Q: An arginine on a loop of bacterial ubiquinol-cytochrome c reductase meets a helix of an 80-residue minibinder. What surrounds it?

Target: MKYWLCKTEPSVYSFDQLEADHETRWDGVRNATALIHIRAMVVGDCVVIYHSGDVRSAVGLAEVISAPHPDPEAGDPRWTVVDVRATKRLEPPVSLAYLKQLPEFAGSPLVRISRLSVLPLTDEQFKLITAVNS

Starting binder: MTREELREFFRERQWDRYYERGISGRAEFNNILDEILDYVEGNRRREFERMIDELDVDIPESVKREIKRDVLREFFREDQ

A model of the two together, with the target as the first chain:
């Protein structure tokens, strides 16, 4: 099982909305590095849902429930999506400001490449994000 | 300058059209705006230009040049 972090602008699609929908197609990825990551996802992988913009916090967890595949809505086979299902809310949210202070995140794309919307997490990074809520 | 001001500047020029699709596209756009805000705050002109050049999204080179030109003119200070 691998761990990922996916960013969304909460005014566009929040974790509250994902919980209400139960599952969604995670779409709109255009960054080439992020596309490499989404294509590496496997059913059963765990995703940390991160609210970008002013919130800048991990807010919930989801599970990958489909293999990566071309977005049927896009008309271009380069645009890859997965389906995800909400599994757990992180309460309180885990802020970027907090994570930035942890040495385990010093090399993370979350800290180093703010414009990257889909990124891998190490096992330890995932544990640190979820430990605040354990 | 605020993120809302920068977002409106991009919207008026339709530069946001390369990011406006789906859940992840808006997050990618907002993250780019946040980086630009940081470069503007520090008047880091060359780093801003490099970031625009290195955007890993299918944006025409002519549009990248417009972004650099107009943002530098509008929001960065001259002379370091």

A: That is target R115, in a site that also includes aromatic Y13 and W26, acidic E9 and D27, and basic R30 and R56. The binder engages it mainly through helix 3 and the preceding loop. All structures and outcomes here are computed predictions, not measurements. Each design is compared with its parent, the best binder so far.

Q: What does Q14G do, at a binder loop position with no lasting target contact?

A: The ranking is essentially unchanged, so the parent stays. Glycine makes no lasting contact either, although binder E54 gains a salt bridge to target R115.

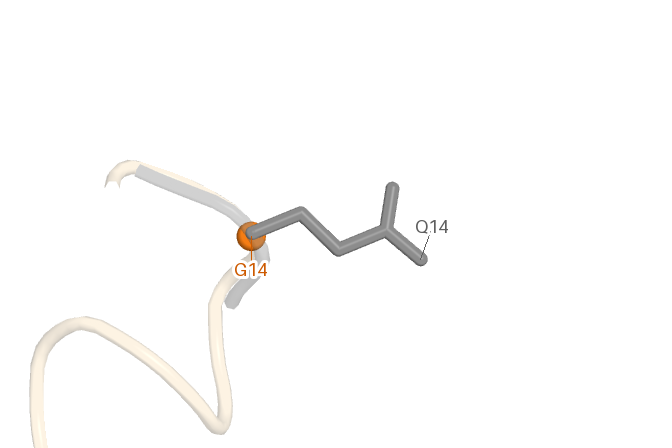
Q14G, old side chain gray and new orange, with no target residue (blue in other close-ups) near enough to draw. In every panel, a dashed line is a polar contact in that particular model; some don't hold up in repeat predictions, and the text doesn't count them.

Q: And I23V/D34P? Loop residue I23 rests against target Y13 and W26, while D34 in helix 3 grazes target G53 and R56.

A: It ranks lower, with no reliable placement on the target. Valine has less reach and proline may disrupt the helix, but their effects cannot be separated.

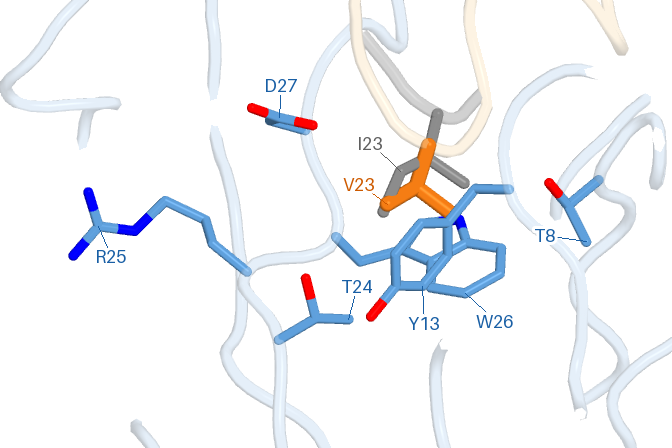
I23V with target Y13, W26 and D27.

Q: G22N/E35I changes a loop glycine skimming target D27 and G28, and a helix 3 glutamate paired with target R115. What follows?

A: A predicted loss, and the binding mode becomes uncertain. Removing the salt bridge could matter, as could restricting the loop.

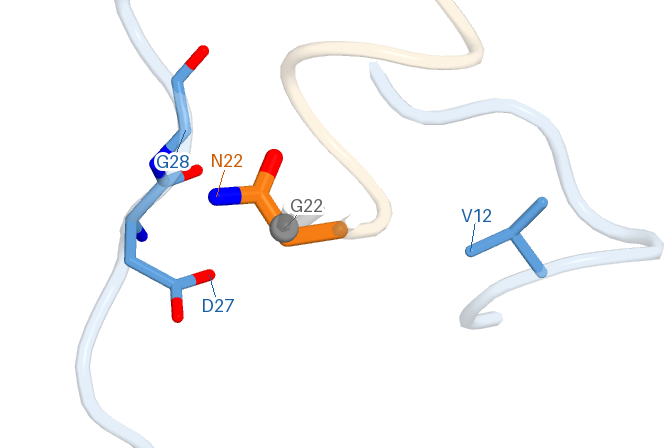
G22N overlaid on the parent's pose, with target V12, D27 and G28.

Q: What about I32Q/E35H, where both original helix 3 residues contact target R115?

A: The calculation disfavors it and finds no dependable arrangement. The arginine may prefer a nonpolar neighbor along its stem and a negative charge at its tip.

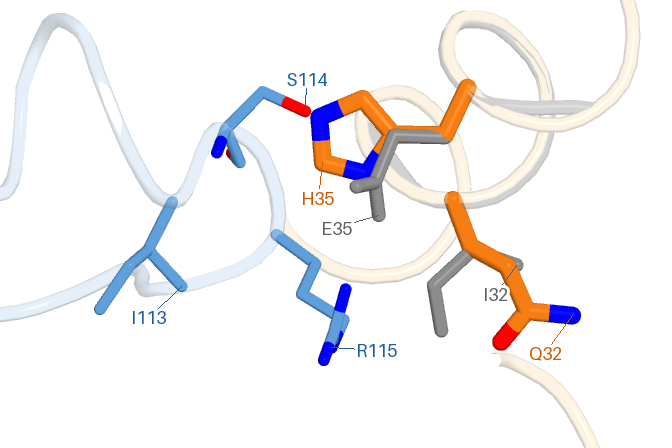
I32Q/E35H overlaid on the parent's pose, with target I113, S114 and R115.

Q: I32E/D34H replaces the isoleucine against target R115 and the aspartate near target G53 and R56. How does it fare?

A: It ranks lower and cannot be placed with confidence. A potential charge pair may not compensate for isoleucine's packing, though histidine could also be responsible.

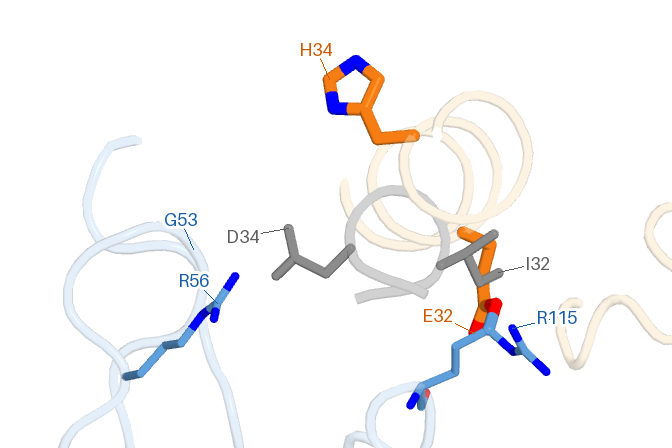
I32E/D34H with target G53, R56 and R115.

Q: And G25Y/I32Y? In helix 3, G25 shares a backbone hydrogen bond with target G28, while I32 lies against target R115.

A: This is predicted to destabilize the complex, leaving its geometry unresolved. Either bulky ring might crowd the interface.

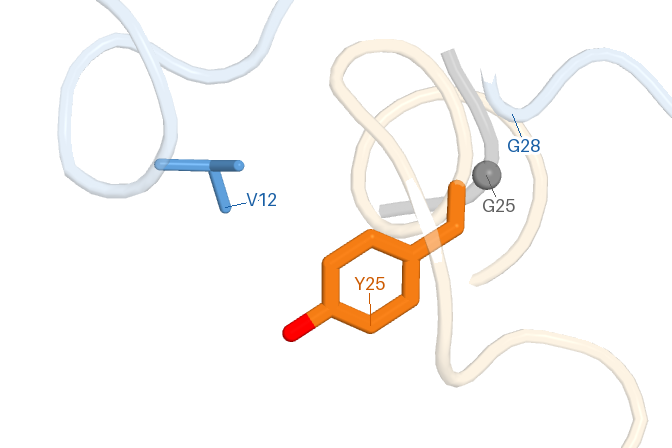
G25Y with target V12 and G28.

Q: G22F/N31T changes the glycine beside target D27 and G28, plus a helix 3 asparagine that touches target R115 and hydrogen-bonds to the target S114 backbone. The result?

A: It is disfavored by the calculation, with no clear docking position. Phenylalanine may strain the loop, or the branched threonine may suit the helix poorly.

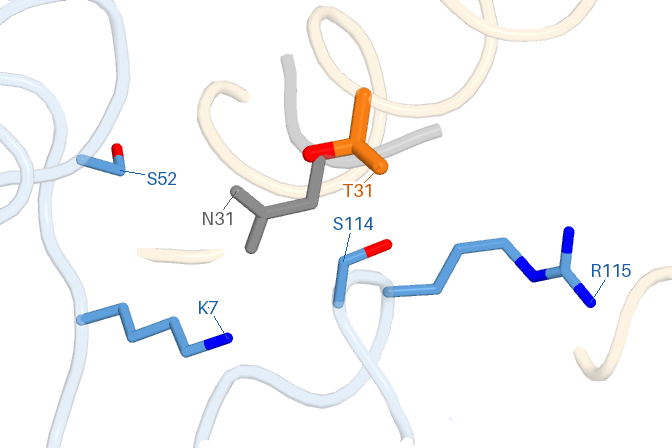
N31T with target K7, S52, S114 and R115.

Q: What about I23K/N31E? The isoleucine touches target Y13 and W26 and hydrogen-bonds through its backbone to target D27; the asparagine meets target S114 and R115.

A: It ranks higher and becomes the parent. K23 keeps those contacts, adding a salt bridge to target D27 and hydrogen bonds to target T24 and the R25 backbone. E31 trades its hydrogen bond for a salt bridge with target R56, and binder E20 pairs with target R30. Both substitutions plausibly match local charges while preserving packing, so neither earns sole credit.

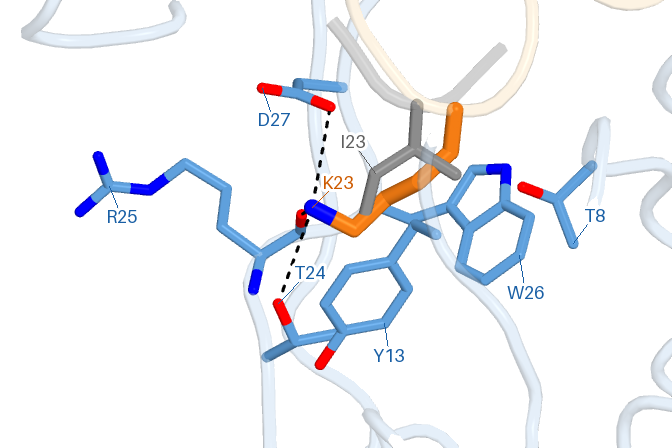
I23K with target Y13, T24, R25, W26 and D27.

Q: E20Y/V57D alters two loop residues touching target R30, the glutamate through that salt bridge. What happens?

A: The pair gives a predicted loss. Neither replacement holds a target contact, and binder R21 sits near the like-charged target R30. Reduced packing around that arginine may contribute.

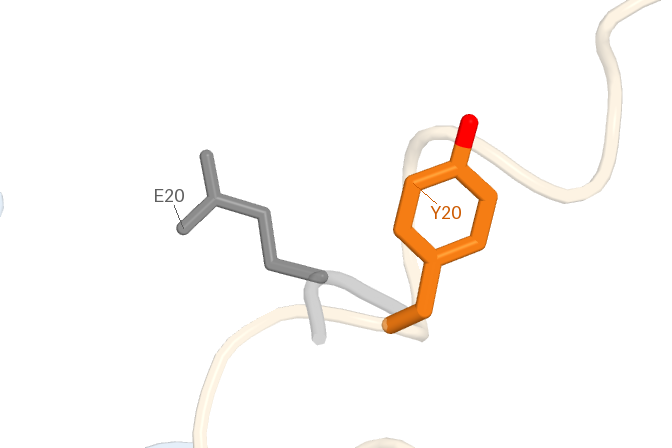
E20Y with the parent overlaid on the new pose and no target residue near enough to draw.

Q: And G22P/D58P? G22 brushes target V12, D27 and G28, while loop residue D58 forms a salt bridge with target R78.

A: It ranks lower, without a trustworthy bound structure. Proline could distort either loop, and the charge facing target R78 disappears.

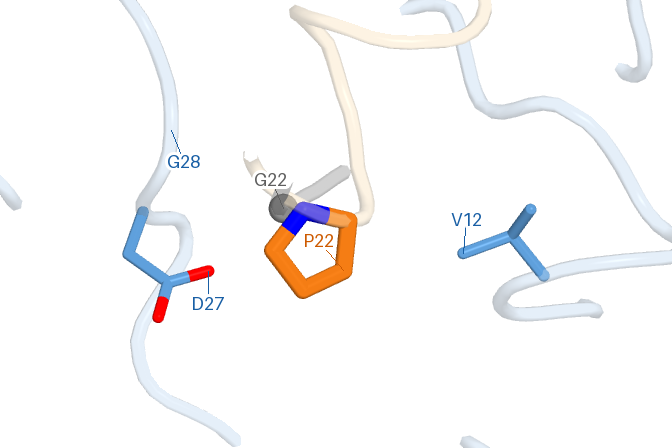
G22P with target V12, D27 and G28.

Q: M51E changes a helix 4 methionine that only just reaches target R115. How does that compare?

A: The calculation disfavors it. E51 forms a salt bridge with that arginine, but binder S24 and E28 each lose a hydrogen bond to target S117. The new pair may come at the expense of the central fit.

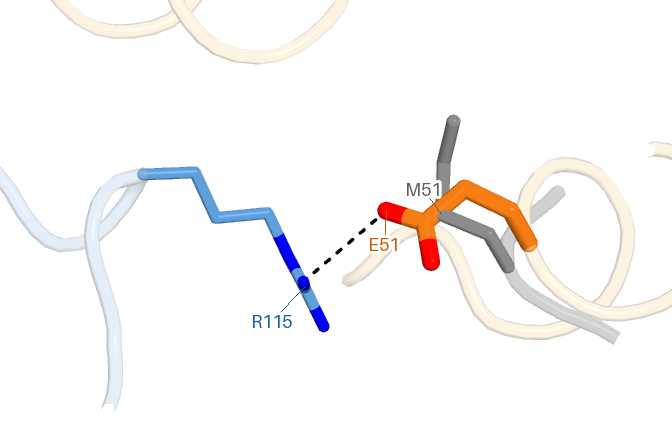
M51E with target R115.

Q: What of K23S/E28D? The lysine spans target Y13 and T24 through D27, while E28 in helix 3 touches target N31 and R115 and hydrogen-bonds to target S117.

A: The predicted loss is large, and no convincing pose emerges. Both side chains shorten, so either may fall short of its partners.

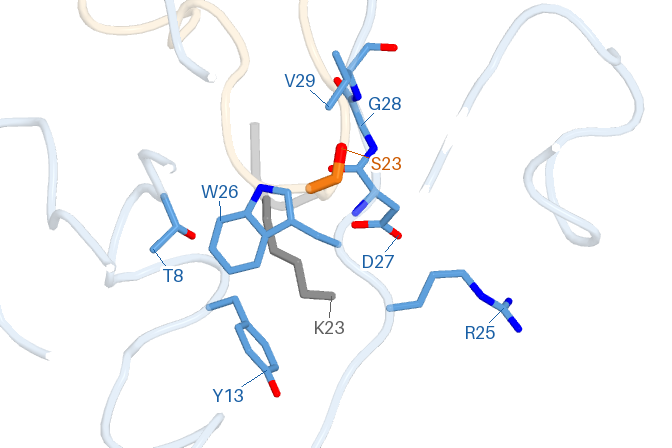
K23S overlaid on the parent's pose, with target Y13, W26 and D27.

Q: And Y19F/S24T? Y19 in helix 2 has no persistent target contact; S24 in helix 3 hydrogen-bonds to target W26, D27 and S117 and touches target V29.

A: This is predicted to stabilize the complex, and both substitutions carry forward. F19 stays unengaged, while binder T24 nestles against target W26 and S117 and hydrogen-bonds to the target G28 backbone. Binder K23 gains a backbone hydrogen bond to target T8, though salt bridges to target R30 and D54 vanish. Threonine's extra methyl may improve the fit, but its effect is not isolated.

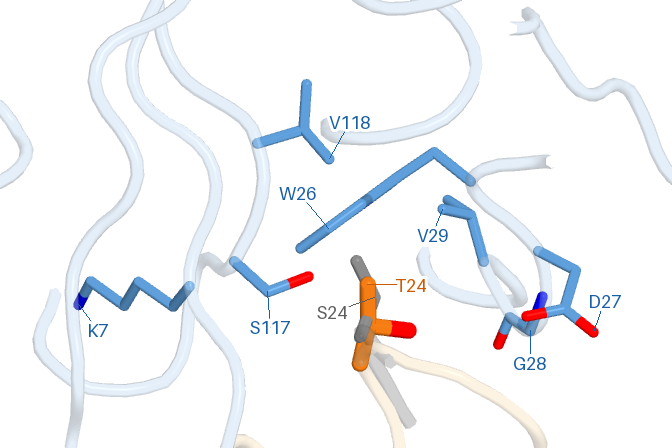
S24T with target W26, G28, V29 and S117.

Q: A27G removes a helix 3 methyl lying against target K7 and T8. What is the effect?

A: The design ranks far lower. Glycine only grazes target E9 and S52, probably leaving a gap and perhaps loosening the helix.

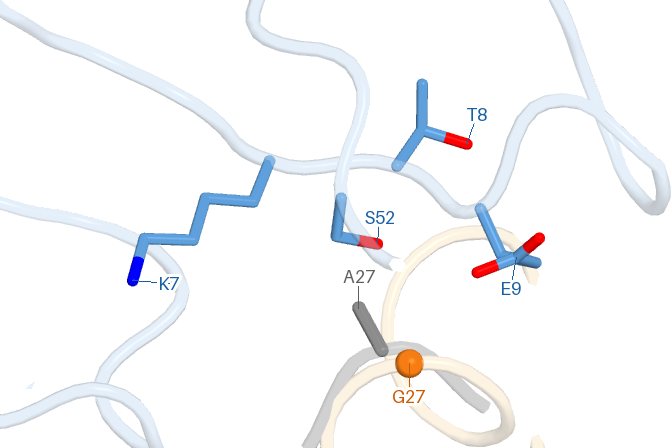
A27G with target K7, T8, E9 and S52.

Q: How about N30D, where the helix 3 asparagine hydrogen-bonds to target E9?

A: It is favored by the calculation and becomes the parent. D30 sits near the like-charged target E9, which would ordinarily repel it. Binder R26 gains a hydrogen bond to target S11, but the contacts do not clearly explain the result.

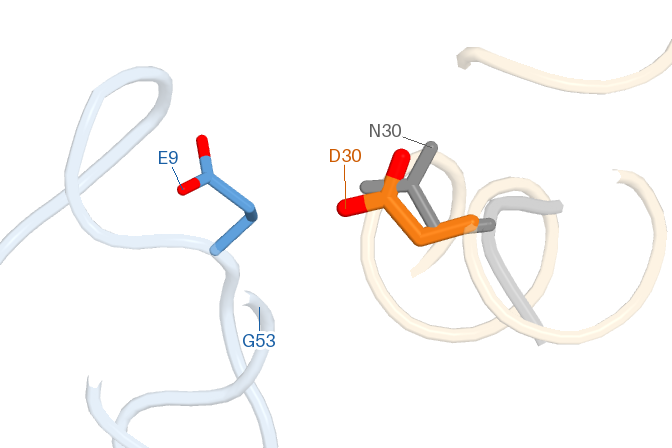
N30D with target E9 and G53.

Q: And K23V/R26Y? The lysine contacts target T8, Y13 and T24 through D27; R26 in helix 3 meets target E9, S11 and V12.

A: A large predicted loss results. V23 retains only backbone hydrogen bonds and contact with target Y13, while Y26 touches only target V12. Losing the polar reach of either long side chain could explain it.

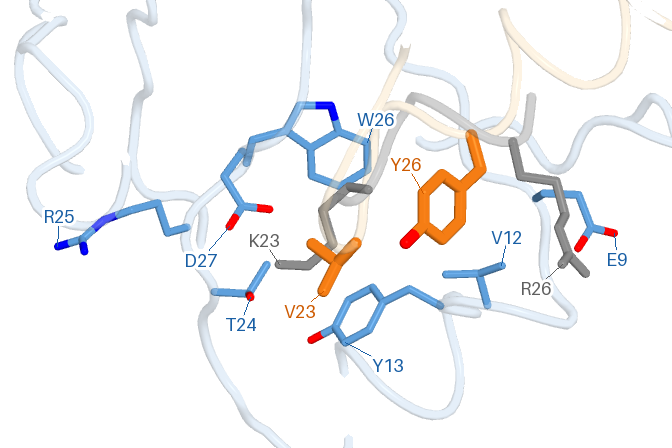
K23V/R26Y with target E9, V12, Y13, W26 and D27.

Q: Which design is best overall?

A: The one carrying Y19F/I23K/S24T/N30D/N31E, which ranks far higher than the start and has a confidently predicted interface.

Its sequence: MTREELREFFRERQWDRYFERGKTGRAEFDEILDEILDYVEGNRRREFERMIDELDVDIPESVKREIKRDVLREFFREDQ

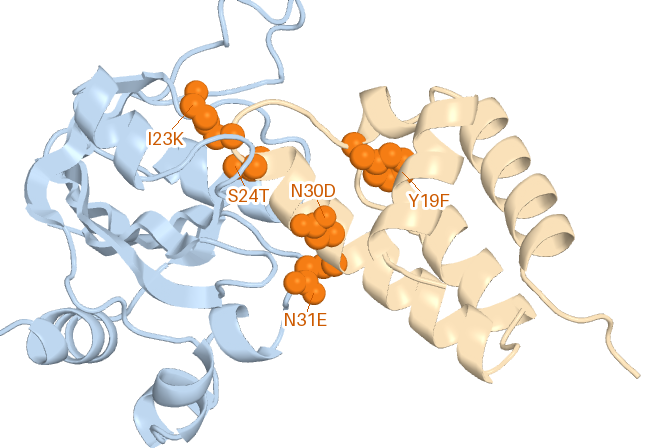
The final complex, target pale blue and binder pale orange, with side chains that differ from the start as orange spheres.

Q: What does this target want from a binder?

A: The predictions favor lysine at binder position 23, lying along target Y13 and W26 and reaching target D27. In helix 3 they favor compact T24 and A27, with the alanine supported by a single substitution. Longer binder side chains supply the polar links: R26 to target S11, E28 to target S117, and E31 and the shorter D34 to target R56. Nonpolar I32 and acidic E35 flank target R115, and aspartate is preferred to asparagine at binder position 30 for unclear reasons.

The predictions argue against glycine at 27 and against adding a salt bridge, as at 51, that costs central hydrogen bonds. More tentatively, since these substitutions come in pairs, they discourage replacing binder G22, G25 or I32, shortening 23 or 28, and placing proline at the interface.